Engineer: The target is a NADAR domain-containing protein from Rotaria sp. Silwood1.

Target sequence: MEEDSLYFYHHNDSFGEFSNLYPSPIELDGHTWPTTEHYFQAQKFISDETHFHNVLQLPKPIEALFYSRKHQSAVRSDWAQMKDGIMLKACMAKFKQHLWLQ

Starting minibinder sequence: MSEEEVKELAEKFVEEFKKLIKNLSPERQKTLIKIFEEAAEVAIEILKRRAEAGRLKGGLTYEEALEIVFRKIIQEFYNYAQNN

A model of the two together, with the target as the first chain:
Amino acid sequence: MEEDSLYFYHHNDSFGEFSNLYPSPIELDGHTWPTTEHYFQAQKFISDETHFHNVLQLPKPIEALFYSRKHQSAVRSDWAQMKDGIMLKACMAKFKQHLWLQ
Amino acid sequence: MSEEEVKELAEKFVEEFKKLIKNLSPERQKTLIKIFEEAAEVAIEILKRRAEAGRLKGGLTYEEALEIVFRKIIQEFYNYAQNN
Repeated sequence: MEEDSLYFYHHNDSFGEFSNLYPSPIELDGHTWPTTEHYFQAQKFISDETHFHNVLQLPKPIEALFYSRKHQSAVRSDWAQMKDGIMLKACMAKFKQHLWLQ
Repeated sequence: MSEEEVKELAEKFVEEFKKLIKNLSPERQKTLIKIFEEAAEVAIEILKRRAEAGRLKGGLTYEEALEIVFRKIIQEFYNYAQNN
């Protein structure tokens, strides 16, 4: 099981703040997102206010991932084209909002 | 470490990342390379500030910290690309 490897990686992780798994709340697009993962997964539902806000309210980023998998049929039709740019935007927001203060 | 040496180190890791994502469409490669380059530029500035302030943990030199962080960024964005 890769769980033990992920566990050791997490505990031995110098500079973890550069990782997407690091819990860094971000201010983006008029909301406070608990993590970049919440933001990324919610963008799948940009045209579905109910799903979008449900993702925003989830307490853990893994729940945002599972939510989007459960509701795959509601994912925006242009997701394949938009996802990489959305990831860039989220990462830059995290870097500017959290890493500059440390 | 000189600014030229930092640029050369960053370019080394950019070339490594390019090789890792060669199987993706040209459009995705272009965007992901841009993501890596922008993240690397931010990391350079942050680590330079920490090094100048004596705040690098574990007695790391600036160069050692850059290598560790560039490796993490490669791993994170490669993993992203493989799962998305």

Analyst: All structures and binding outcomes here are computed predictions, not experimental measurements.

Engineer: What does p.Glu38Asn/p.Ala39Leu do to the binder?

Analyst: It ranks higher, and both edits carry forward. In the binder's second helix, Ala39 touches only target Phe95, whereas leucine also reaches Cys91 and Met92. Position 38 rests against target Met92 either way. Fuller coverage of this hydrophobic patch probably helps, though the edits aren't tested separately.

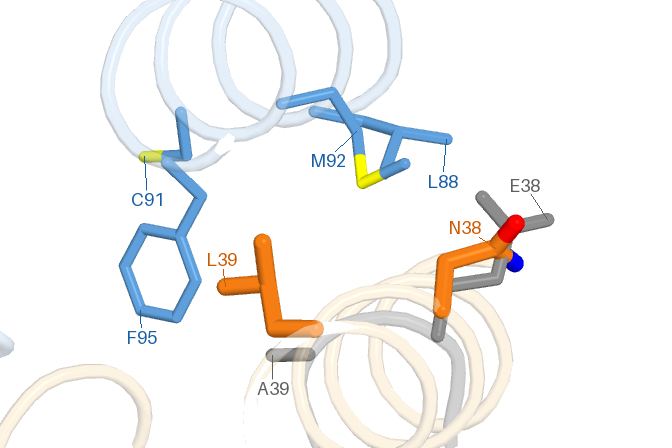
Binder edits p.Glu38Asn/p.Ala39Leu beside target Leu88, Cys91, Met92 and Phe95, with old side chains gray, new ones orange and target residues blue. The close-ups each come from a single predicted structure, whose polar contacts are dashed; some don't hold up in repeat predictions, and the text doesn't count them.

Engineer: How does p.Val42Thr/p.Tyr80Asp compare with that design?

Analyst: Predicted affinity falls sharply. Tyr80, in the binder's third helix, lies against target Phe40 and Met87 and hydrogen-bonds to Asp84 and the Lys83 backbone. Aspartate only grazes Lys83 and Met87, and brings negative charge to the region of Asp84. Binder Thr42 keeps valine's contacts, so losing the tyrosine is the likelier cause.

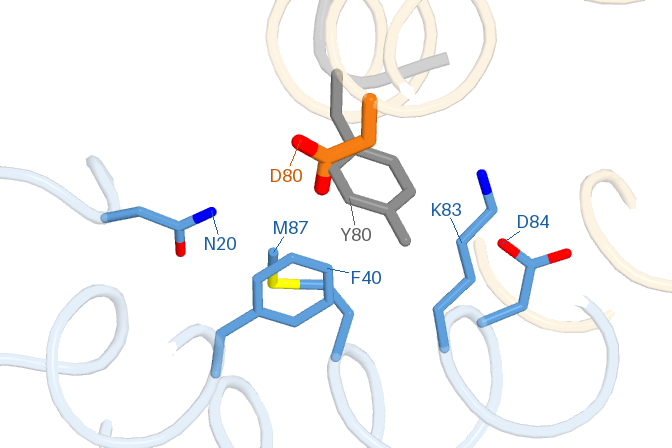
Binder edit p.Tyr80Asp near target Phe40, Lys83, Asp84 and Met87.

Engineer: And p.Arg50Val/p.Val69Met?

Analyst: That variant ranks far lower. Binder Arg50 loses its salt bridge to target Glu17, and the uncharged valine sits against Trp100 instead. Binder Val69 contacts target Phe15 and Phe18, but methionine ends up on Phe95 and Leu99 as the binder shifts. Either edit could be dislodging it.

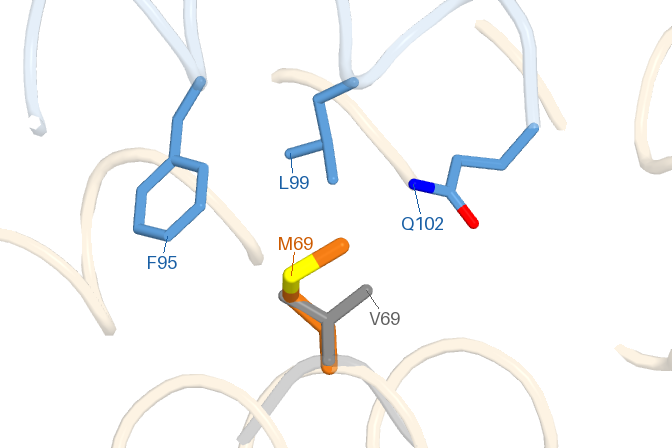
Binder edit p.Val69Met near target Phe95, Leu99 and Gln102, with the old binder overlaid on the new pose.

Engineer: What happens with p.Glu37Ser/p.Lys57Pro?

Analyst: It is predicted to bind better and becomes the best design so far. Binder Lys57, in the loop between the second and third helices, has no stable target contact, while proline settles against target Phe15. Its nonpolar ring suits an aromatic neighbor and may also stiffen the loop. Binder position 37 makes no lasting contact before or after, though an indirect contribution is possible.

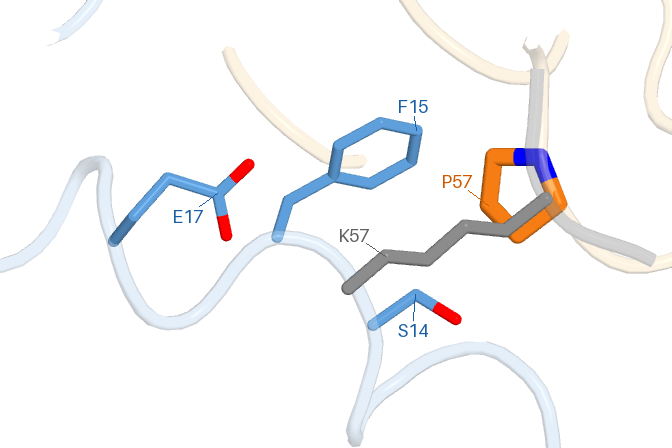
Binder edit p.Lys57Pro beside target Ser14, Phe15 and Glu17.

Engineer: Where does p.Arg28Leu/p.Ile46Phe land?

Analyst: Far lower in the ranking. Binder Arg28 normally forms a salt bridge with target Asp84, despite the like charge of nearby Lys83, and binder Ile46 nestles among target Phe18, Leu99 and Trp100. The variant has no reliable predicted placement, so lost charge pairing and crowding by the ring are only possible explanations.

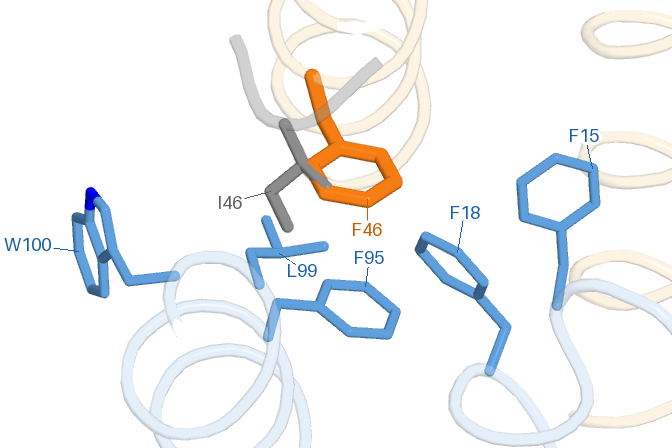
Binder edit p.Ile46Phe among target Phe18, Phe95, Leu99 and Trp100.

Engineer: What about p.Glu45Tyr/p.Asn84Trp?

Analyst: Predicted affinity drops steeply. Binder Glu45 leans on target Trp100, but tyrosine finds no steady partner. At the binder's C-terminus, Asn84 makes a backbone hydrogen bond to target Lys83, while tryptophan loses it and only brushes Phe40 and Lys83. Both rings add bulk without establishing a good contact.

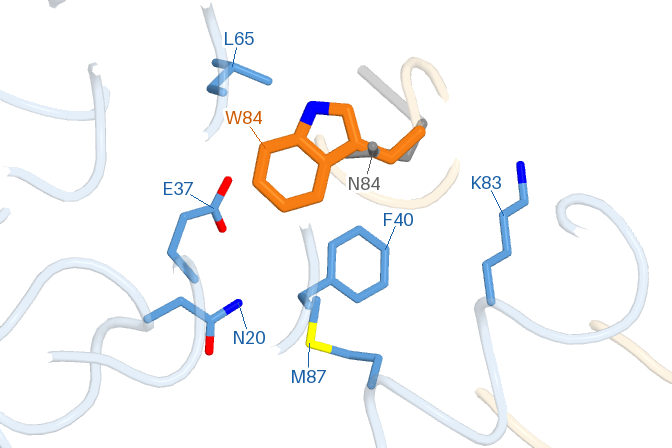
Binder edit p.Asn84Trp near target Phe40, Lys83 and Met87.

Engineer: How does p.Thr31Gln/p.Val42Ala fare?

Analyst: This one ranks higher and is now the best design so far. Binder Gln31 stays against target Asp84, as threonine does. Binder Ala42 gives up valine's contact with target Trp100 but keeps Met92 and Phe95. Along the same helix, binder Arg28 and Ile35 gain packing with target Asp84, and binder Ile46 reaches target Phe95. The smaller side chain may let the helix settle differently, although some other contacts disappear and neither edit is isolated.

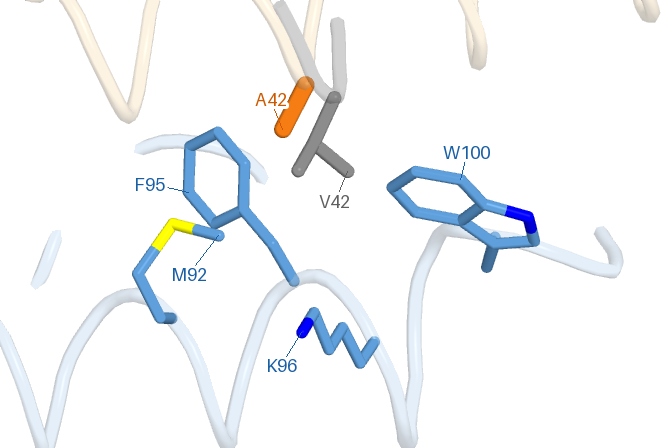
Binder edit p.Val42Ala beside target Met92, Phe95 and Trp100.

Engineer: What comes of p.Leu39Trp/p.Leu60Gln?

Analyst: It is predicted to bind much worse. Binder Trp39 keeps target Cys91 and Phe95 and adds Phe18 and Lys94, but both it and binder Ala42 lose Met92. Tryptophan may be too bulky where leucine fits. In the binder's loop, Gln60 still meets target Phe15, but a polar amide is probably a poorer partner for that ring than leucine.

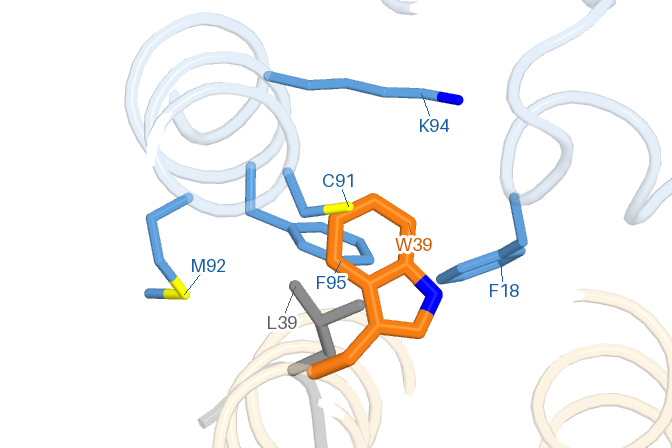
Binder edit p.Leu39Trp among target Phe18, Cys91, Met92, Lys94 and Phe95.

Engineer: And p.Arg50Ala/p.Glu67Arg?

Analyst: The ranking falls a long way. Alanine at binder position 50 loses both the salt bridge to target Glu17 and the contact with Phe18, while binder position 67 has no stable contact in either form. The binder shifts, and its Glu76 pairs with target Lys94, just as in the Val50 variant. That repetition suggests Arg50 helps hold the binder in register.

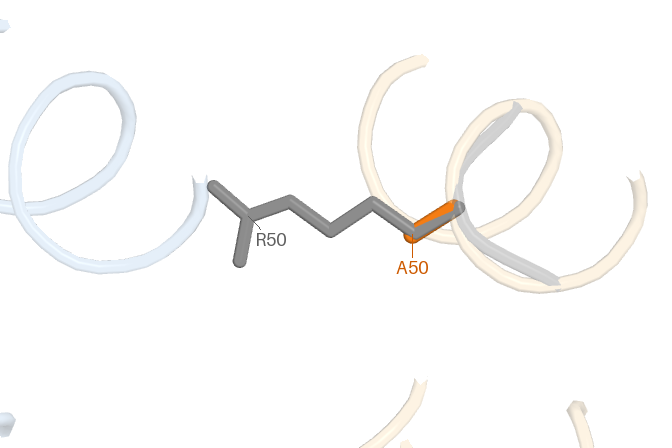
Binder edit p.Arg50Ala, with the old binder overlaid on the new pose and no target residue close enough to draw.

Engineer: What does p.Asn38Glu/p.Ile46Leu do?

Analyst: Predicted affinity falls substantially. Binder position 38, back to its starting glutamate, touches target Leu88 as asparagine now does. Binder Leu46 retains target Phe18, Leu99 and Trp100 but misses Phe95, and binder Ala42 and Arg50 lose contacts too. Isoleucine's branching may fit this site better, though the restored negative charge could also matter.

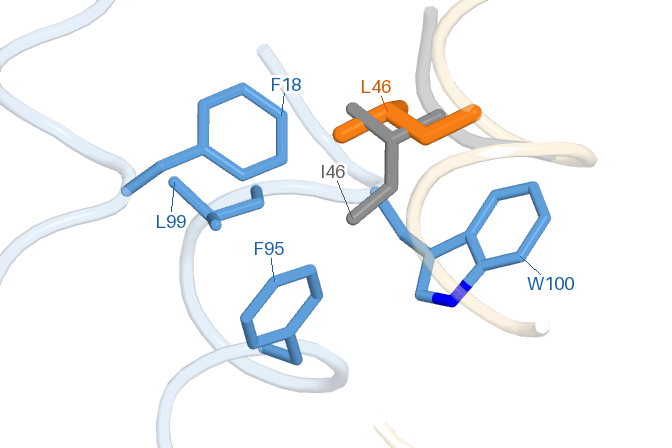
Binder edit p.Ile46Leu among target Phe18, Phe95, Leu99 and Trp100.

Engineer: How about p.Glu76His/p.Tyr80Ile?

Analyst: It ranks well below the best design so far. Binder Glu76 lies against target Ser19 and Asn20 and hydrogen-bonds to the Asn20 backbone. Histidine touches Asn20 and Met87 without that bond. Binder Ile80 keeps target Phe40 and Met87 and bonds to Lys83 through its backbone, but has no hydroxyl for Asp84. Nonpolar contact apparently cannot replace the lost hydrogen bonds.

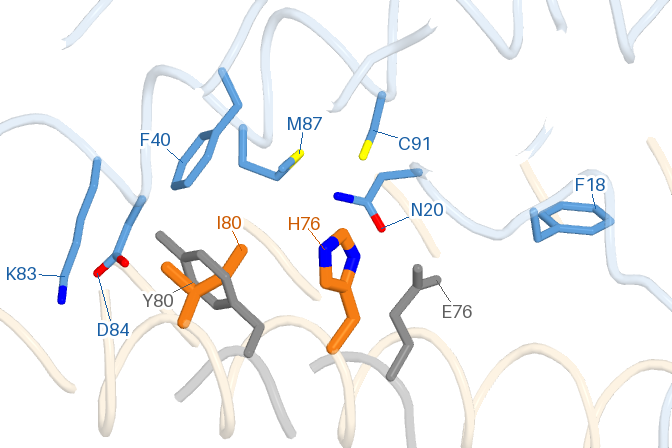
Binder edits p.Glu76His/p.Tyr80Ile near target Asn20, Phe40, Lys83, Asp84 and Met87.

Engineer: What is the prediction for p.Ile46Phe/p.Phe77Ile?

Analyst: It ranks lower. The binder adopts a different pose, with its Phe46 touching target Leu99 and Trp100 but no longer Phe18 or Phe95. Binder position 77 contacts target Met87 with either side chain. Both Phe46 variants lose ground, which suggests the ring fits poorly, though each carries a second edit.

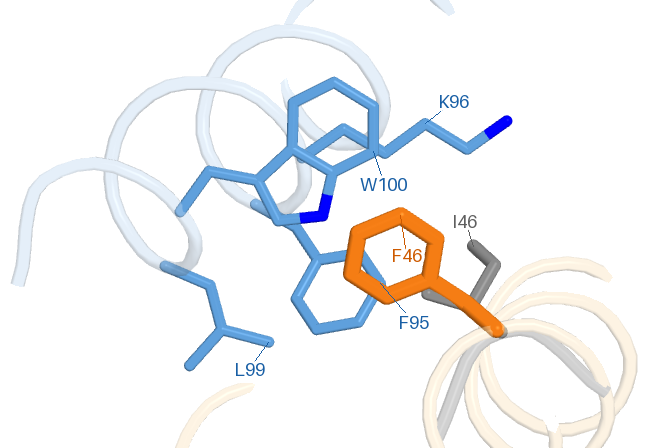
Binder edit p.Ile46Phe near target Phe95, Leu99 and Trp100, with the old binder overlaid on the new pose.

Engineer: And p.Leu32Phe/p.Tyr80His?

Analyst: That variant is predicted to bind far worse. Binder Phe32 presses on target Asp84, which leucine only skims, while binder Gln31, Lys34 and Asn38 lose contacts with target Asp84 or Leu88. Binder His80 preserves target Phe40, Met87 and the hydrogen bond to Asp84, but loses the one to the Lys83 backbone. Histidine's shorter reach, crowding by phenylalanine, or both could be responsible.

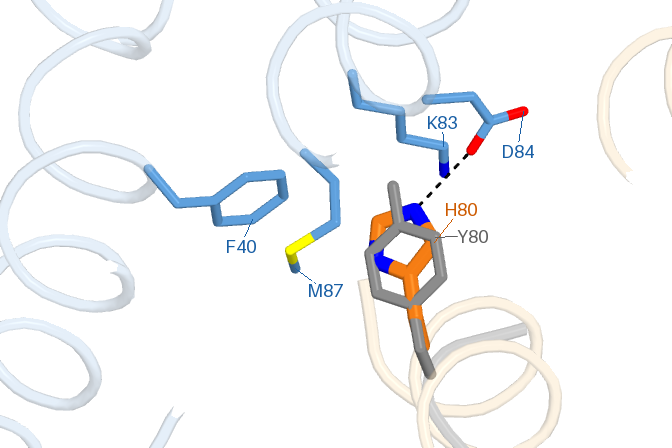
Binder edit p.Tyr80His beside target Phe40, Lys83, Asp84 and Met87.

Engineer: What happens with p.Ile46Lys/p.Lys72Arg?

Analyst: Predicted affinity plunges, and the model cannot place the binder with confidence. Lysine at binder position 46 would put a charge into a hydrophobic site, which is usually costly. Binder Lys72 normally rests on target Phe15 and hydrogen-bonds to the backbones of Asn12 and Ser14. Whether arginine could do the same remains unclear.

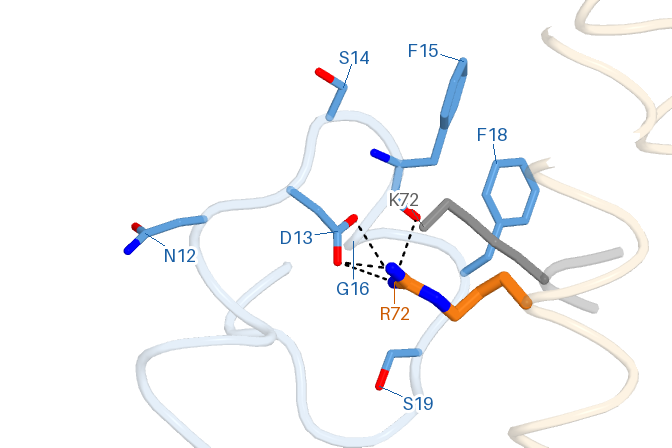
Binder edit p.Lys72Arg near target Asn12, Ser14 and Phe15.

Engineer: How does p.Pro57Ala/p.Glu64Asp compare?

Analyst: It ranks about level, so the best design so far stays. Binder Ala57 loses target Phe15 and only grazes Ser14, while binder position 64 has no steady contact with either acid. Proline's contact therefore looks dispensable, and may not explain the earlier gain from p.Glu37Ser/p.Lys57Pro.

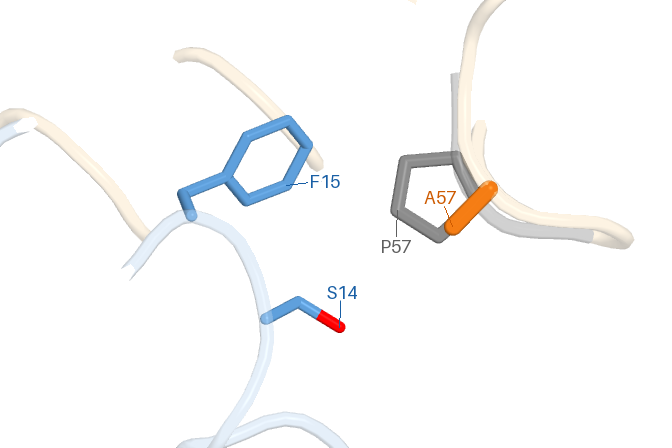
Binder edit p.Pro57Ala beside target Ser14 and Phe15.

Engineer: What about p.Gln31Ser/p.Arg49Glu?

Analyst: Predicted affinity is essentially unchanged, and the edits aren't kept. Binder Ser31 stays against target Asp84 and adds a hydrogen bond to it. Binder Glu49 loses arginine's packing on target Trp100 and the hydrogen bond to its backbone. The effects may cancel, or both may be minor.

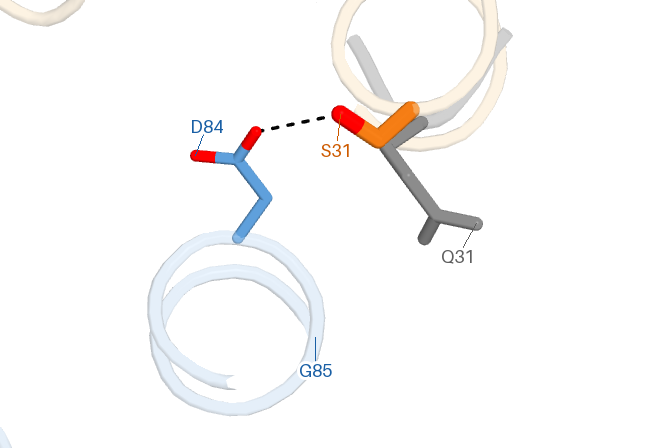
Binder edit p.Gln31Ser beside target Asp84 and Gly85.

Engineer: Which design is best overall?

Analyst: The one carrying p.Thr31Gln/p.Glu37Ser/p.Glu38Asn/p.Ala39Leu/p.Val42Ala/p.Lys57Pro. It ranks far higher than the start, and its interface is predicted with confidence.

Final sequence: MSEEEVKELAEKFVEEFKKLIKNLSPERQKQLIKIFSNLAEAAIEILKRRAEAGRLPGGLTYEEALEIVFRKIIQEFYNYAQNN

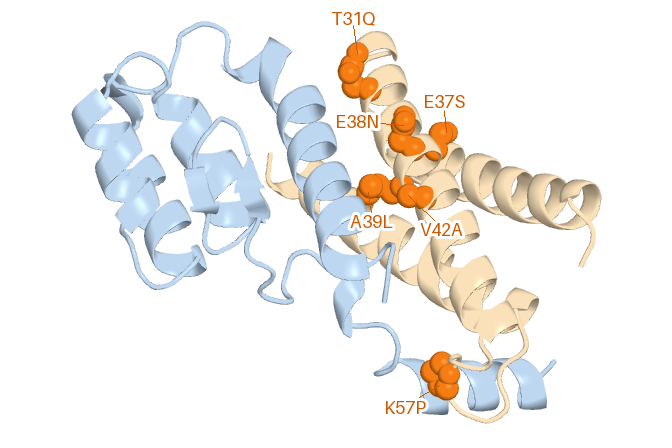
The final complex, with the target pale blue, the binder pale orange and side chains that differ from the start as orange spheres.

Engineer: So what does this target want from a binder?

Analyst: The predictions favor closely fitted nonpolar side chains along the binder's second helix: leucine at 39 against target Cys91, Met92 and Phe95, a small alanine at 42, and isoleucine at 46 among target Phe18, Phe95, Leu99 and Trp100. Binder Leu47, Leu60, Ile68 and Val69 provide further nonpolar cover for target Phe15.

Around that core, they favor specific polar partners. Binder Arg50 pairs with target Glu17 and binder Arg28 with target Asp84, while binder Lys72 and Glu76 hydrogen-bond to the target's loop backbone. Binder Tyr80 supplies both a ring for target Phe40 and Met87 and hydrogen bonds to Lys83 and Asp84. Binder positions 31, 49, 57 and 64 look more forgiving.

Because the edits come in pairs, these single-position preferences are inferences. The predictions argue against oversized rings at binder positions 39 and 46, added aromatics at 45 and 84, a charge or even leucine at 46, and giving up Arg50 or Tyr80.